Biochemist: The target is PTS sugar transporter subunit IIA from Lactobacillus.

Target sequence: MSNKQSDLFRTKDSLFLTIDIQDAVNKENFFKRIAQKISKMTEIDKKDILQSIKGREELKNTAFYCGLAFPHIILDYPIEPKLIVCKLKNNIKDWQCIDKTMVNTCLILLISKNMTKDNASIKRMTNIFKKFADEKFVSEISKCNSAKEVKEKL

Starting minibinder: NIRREIRRVIRAAVEYADREIERAAASGSDEAAVSETRILLYFLEYLQRALENLIARLRRRRQ

Backbone model:
């Protein structure tokens, strides 16, 4: 048995979902498209996803720097926690980071507000977000050309 | 230098989250232990607020 097959199984573990968007989209259409894709992958109601991600974004921009954004989907009922890695081939020209770069990579948080049975997955997410304090790590993420490449570095 | 400021803010948020995790663990057998979800959400809110304050400070200096 190959360690590479074990690595593929770990890459396919329940925490991560990956999405690549090839065509140009604006911020509003990005959220609509991502809500549909996540709904299909998770069987969560698309309306709940869209309402949550837009509601959070309307409070405060989740775009950080180096083209990275961290949108939130926080639901009131139990769900399997997911970290959705999204890579855009074309940056979103109406979605600006603090450093004035335009968003081309998202790590989207999908969690339950009240309770999850999978606290280990939540802890993994916290540890992943801590990595973005490291400038070398951010630089490596910026060089990725697909959501799968980004996920493999997390 | 804005990237350095952002990194400093993220580091402060990480240190806060680590202290909260340590405090929750020190509670011992308390049945009301802090959940990992609450820690994650508070970390993200702390990070967002700290970055917002940084942005406001930088905008004042530019004009």
């Amino acid at each position: 048995m190959s360690n590479k097959q074990s690595d593929l199984f770990r890459t396919k573990d329940s925490l991560f979902l990956t999405i690549d968007i090839q065509d140009a989209v604006n911020k509003e259409n990005f959220f609509k498209r991502i809500a549909q894709k996540i709904s299909k992958m998770t069987e969560i109601d698309k309306k709940d996803i869209l309402q949550s991600i837009k509601g959070r974004e309307e409070l405060k921009n989740t775009a950080f720097y180096c083209g990275l954004a961290f949108p939130h989907i926080i639901l009131d009922y139990p769900i399997e926690p997911k970290l959705i890695v999204c890579k855009l081939k074309n940056n979103i020209k109406d979605w600006q980071c603090i450093d004035k770069t335009m968003v081309n990579t998202c790590l989207i948080l999908l969690i339950s507000k009240n309770m999850t049975k999978d606290n280990a997955s939540i802890k993994r997410m916290t540890n992943i977000f801590k990595k973005f304090a490291d400038e070398k790590f951010v630089s490596e993420i910026s060089k990725c050309n697909s959501a799968k490449e980004v996920k493999e570095k997390l | 230098n804005i990237r350095r400021e952002i990194r400093r803010v993220i580091r402060a948020a990480v240190e806060y989250a680590d202290r909260e995790i340590e405090r929750a663990a020190a509670s011992g057998s308390d049945e009301a232990a802090v959940s990992e979800t609450r820690i994650l959400l508070y970390f993200l809110e702390y990070l967002q607020r700290a970055l917002e304050n940084l942005i406001a400070r930088l905008r004042r200096r530019r004009q």

All structures and binding effects here are inferred by computation, not measured.

In the first round, is binding worse or better with the binder mutation F43K?

Structural biologist: Worse, by prediction. F43, on helix 2, rests against the target's F129, and with lysine no reliable binding pose emerges. A charge probably suits that aromatic surface poorly.

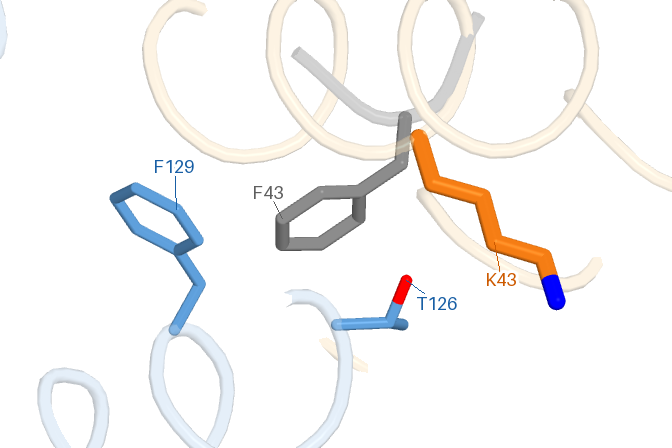
F43K near target T126 and F129, with the old side chain gray, the new one orange and target residues blue. Here and below, any dashes link polar atoms that lie close in one sampled model; the text counts only contacts that most of the models share.

Biochemist: Can you tell me whether L44F improves or worsens binding?

Structural biologist: It improves predicted binding. On helix 2, leucine meets only the target's H72, while phenylalanine also reaches L109 and F129, apparently filling hydrophobic space. The binder's R7 and R11 gain contacts too, though its Q48 loses a hydrogen bond. This becomes the template, the design we build on.

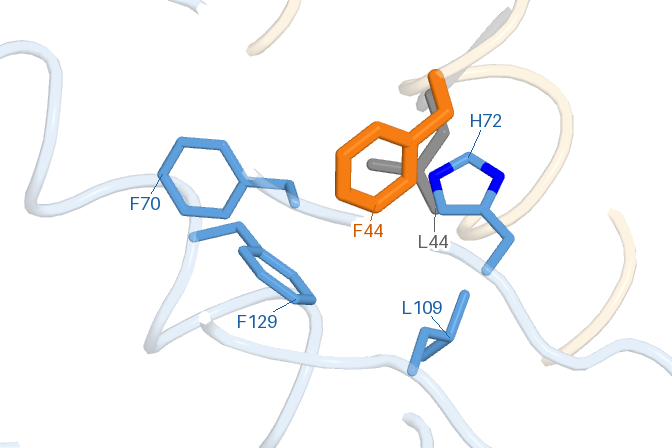
L44F with target F70, H72, L109 and F129.

Biochemist: Is the R11F variant worth pursuing?

Structural biologist: No, it is expected to bind worse. R11, on helix 1, hydrogen-bonds to the backbone of target A133. Phenylalanine touches that alanine but cannot make the bond, which may explain the loss.

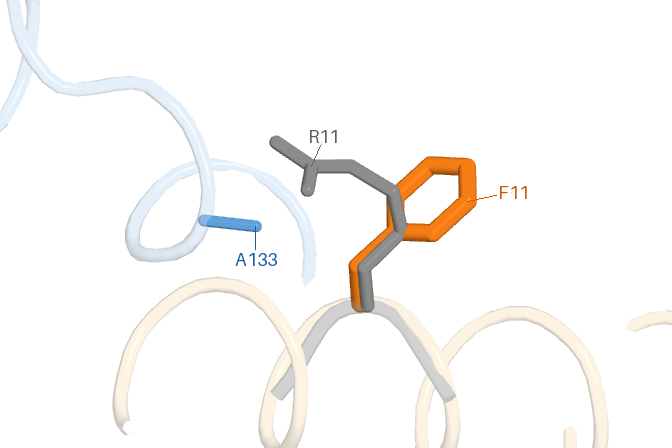
R11F beside target A133.

Biochemist: Is binding worse or better with L47Q?

Structural biologist: Neither; the prediction is about the same. Both side chains lie against target F64 from helix 2, so this contact seems to tolerate a polar amide. The template keeps leucine.

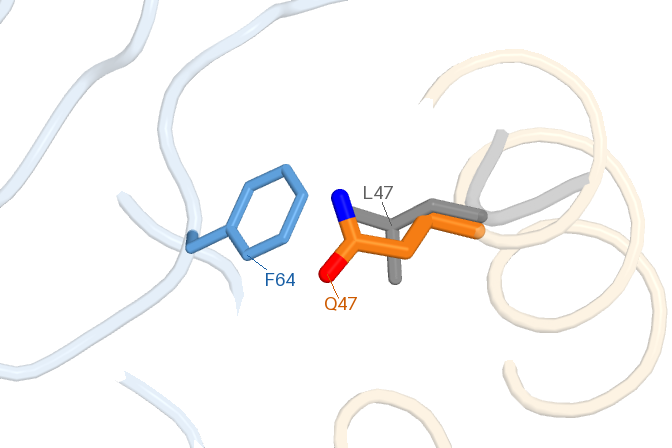
L47Q beside target F64.

Biochemist: Does R7E improve or worsen binding?

Structural biologist: It worsens modelled binding. R7, on helix 1, lies along target Y65 and A133 and forms a salt bridge with E135. Glutamate keeps only the E135 contact, now between like charges. Lost packing and repulsion probably both contribute.

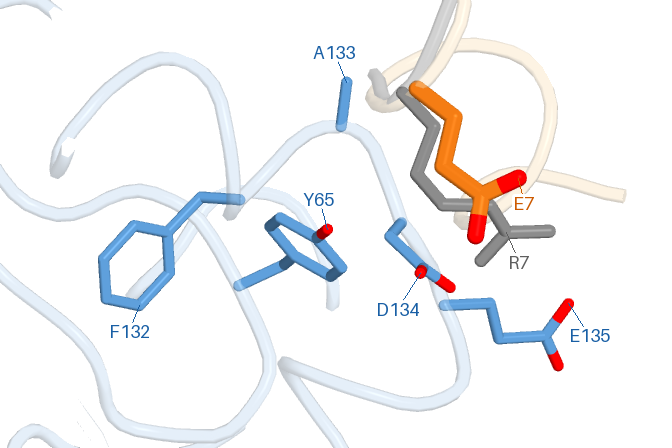
R7E with target Y65, A133 and E135.

Biochemist: Is R3Y worth pursuing for binding?

Structural biologist: No, its predicted binding is weaker. Tyrosine preserves this helix 1 position's contacts with target Y65 and C66, but the salt bridge to D99 becomes a hydrogen bond. Losing the charge pair may be the cost, although the binder's R7 and R11 also lose contacts.

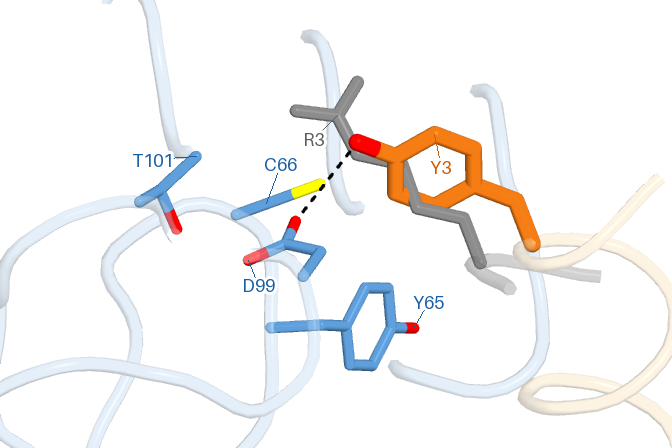
R3Y with target Y65, C66 and D99.

Biochemist: Is binding worse or better with I6A?

Structural biologist: Worse, as computed. I6, on helix 1, spans target Y65 and I98. Alanine touches F64 and Y65 but loses I98, suggesting it is too small for this patch. The binder's R11 also loses its hydrogen bond.

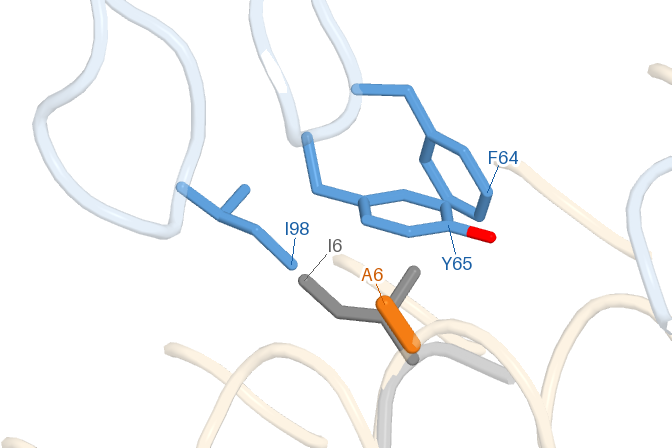
I6A with target F64, Y65 and I98.

Biochemist: Can you tell me whether L40F helps or hurts?

Structural biologist: It hurts predicted binding greatly. L40, on helix 2, nestles among target L109, I122, M125, T126 and F129. With phenylalanine the binder cannot be placed with confidence, perhaps because the ring is too bulky for the pocket.

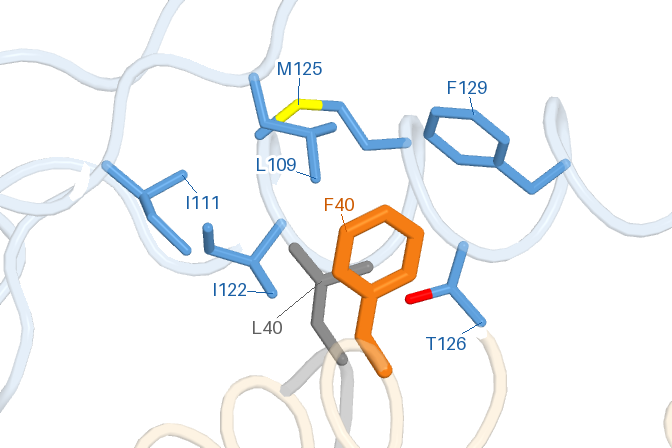
L40F among target L109, I122, M125, T126 and F129.

Biochemist: Is the L41S variant worth following up?

Structural biologist: No, it is predicted to bind far worse. L41, on helix 2, covers I74 and I111 on the target's strands. Small, polar serine presumably cannot replace that hydrophobic contact, and no dependable complex appears.

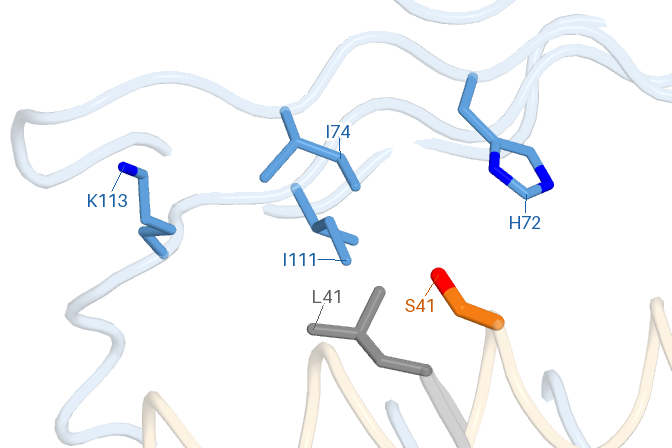
L41S with target H72, I74, I111 and K113.

Biochemist: Is binding worse or better with R7K?

Structural biologist: Worse, in the prediction. Lysine keeps the charge but only grazes target E135, losing the salt bridge and the packing against Y65 and A133. The binder's I2 and R3 shed contacts as well. Positive charge alone appears insufficient here.

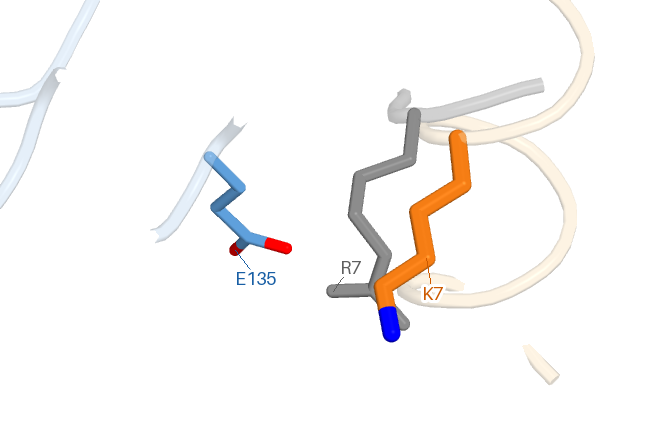
R7K near target E135, with the old binder laid onto the new pose.

Biochemist: Does I21E improve or worsen binding?

Structural biologist: It improves predicted binding by a large margin. I21, on helix 1, has no consistent contact with the target. Glutamate forms a salt bridge with target K130, which already pairs with the binder's D18, and the binder's F44 gains a contact with target F70. The added charge pairing probably drives the gain. The template now carries L44F+I21E.

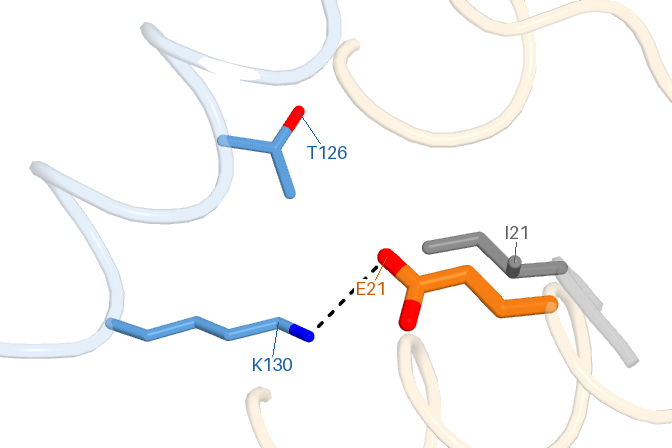
I21E with target T126 and K130.

Biochemist: Is R7I worth pursuing on that template?

Structural biologist: Not for binding, which is computed to be about unchanged. Isoleucine gives up the salt bridge but lies against target Y65, A133 and E135. Glutamate and lysine both lose Y65, so packing may matter more than charge, though those rounds use the earlier template. R7 stays.

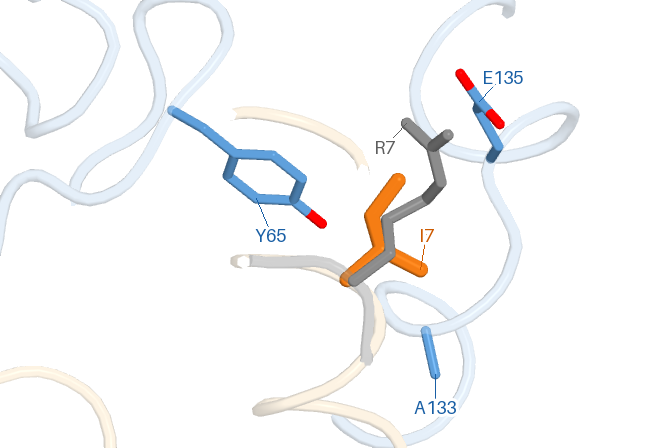
R7I with target Y65, A133 and E135.

Biochemist: Is binding worse or better with I2V?

Structural biologist: Neither, by prediction. At the start of helix 1, I2 touches target I98 and D99, while the shorter valine keeps only D99. That lost contact seems to matter little, and the template stands.

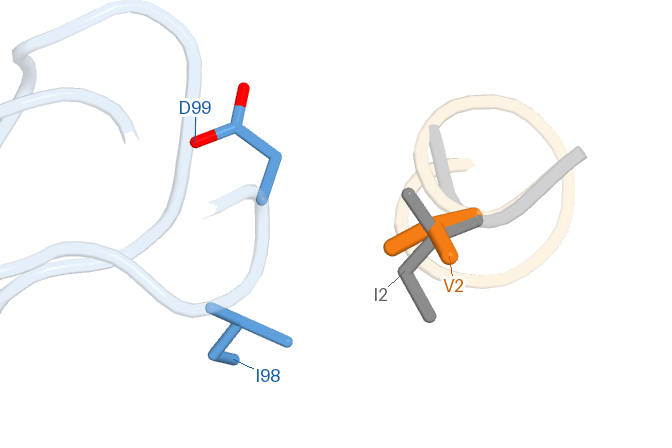
I2V with target I98 and D99.

Biochemist: Can you tell me whether E36L improves or worsens binding?

Structural biologist: It worsens it in the model. E36, on helix 2, meets target N119, I122 and K123, and leucine retains only N119. An acidic side chain may better suit the nearby lysine, although no salt bridge is predicted.

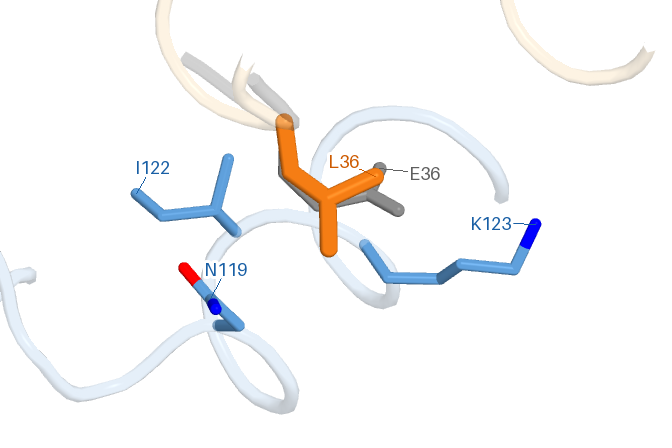
E36L with target N119, I122 and K123.

Biochemist: Is I10M worth taking further?

Structural biologist: Not for binding; the prediction hardly moves. On helix 1, methionine keeps target F132 and A133 and trades Y65 for F64, apparently an even exchange of hydrophobic contacts. I10 stays.

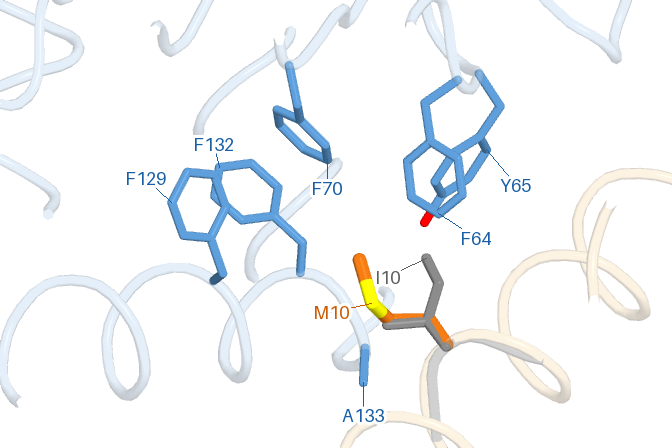
I10M with target F64, Y65, F132 and A133.

Biochemist: Is binding worse or better with F44Y?

Structural biologist: Far worse, as modelled. In this template F44 sits among target F64, F70, H72 and F129, and tyrosine loses F64 and F70. Its hydroxyl probably finds neither room nor a polar partner in a site that favors phenylalanine over the smaller leucine.

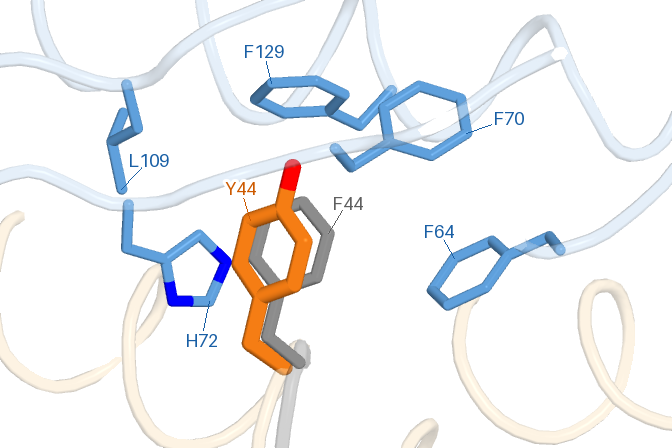
F44Y among target F64, F70, H72 and F129.

Biochemist: Does L51M improve or worsen binding?

Structural biologist: Neither; it looks neutral in the prediction. L51, on helix 2, touches target F64 and I98. Methionine keeps only I98, which seems to be enough. The template retains leucine.

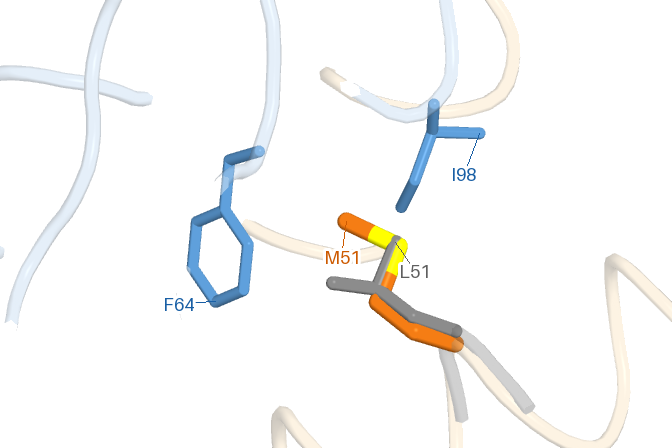
L51M with target F64 and I98.

Biochemist: Is the L40W variant worth pursuing?

Structural biologist: No, it is expected to bind far worse. Leucine fits the target pocket lined by L109, I122, M125, T126 and F129, whereas tryptophan leaves the binder without a credible pose. Together with L40F, this suggests there is no room for an aromatic ring.

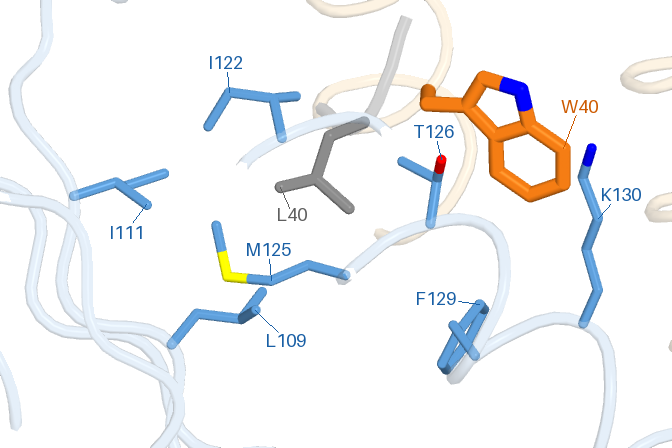
L40W among target L109, I122, M125, T126 and F129.

Biochemist: Which design is best overall?

Structural biologist: The L44F+I21E template, which has a confidently modelled interface and is predicted to bind far better than the starting design.

Final sequence: NIRREIRRVIRAAVEYADREEERAAASGSDEAAVSETRILLYFFEYLQRALENLIARLRRRRQ

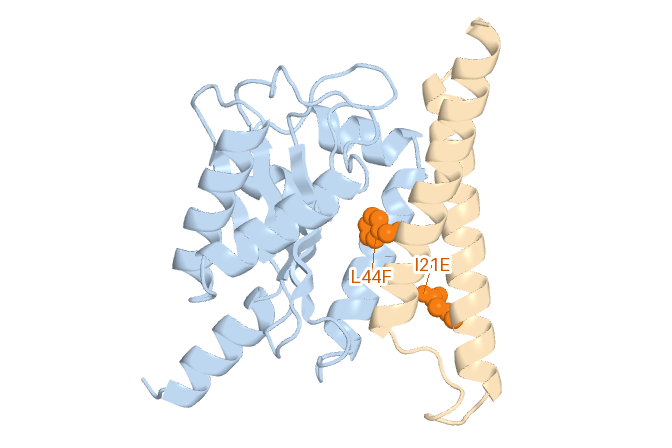
The final complex, with the target pale blue, the binder pale orange and the L44F+I21E side chains as orange spheres.

Biochemist: What does this target want from a binder?

Structural biologist: The predictions favor a closely fitted hydrophobic core on binder helix 2, with leucines at 40 and 41 and phenylalanines at 43 and 44. On helix 1, they favor the bulk of I6 and a residue at 7 that reaches target Y65, either arginine or isoleucine.

Around that core, they favor matched polar groups: binder E21 joining D18 at target K130, binder R3 paired with target D99, binder R11 bonding to the target's backbone at A133, and binder E36 near target K123. Binder positions 2, 10, 47 and 51 tolerate the mutations tried.

They argue against aromatic rings at binder position 40, serine at 41, lysine at 43 and tyrosine at 44. They also disfavor shrinking I6, putting glutamate or lysine at 7, and exchanging R3, R11 or E36 for more hydrophobic side chains.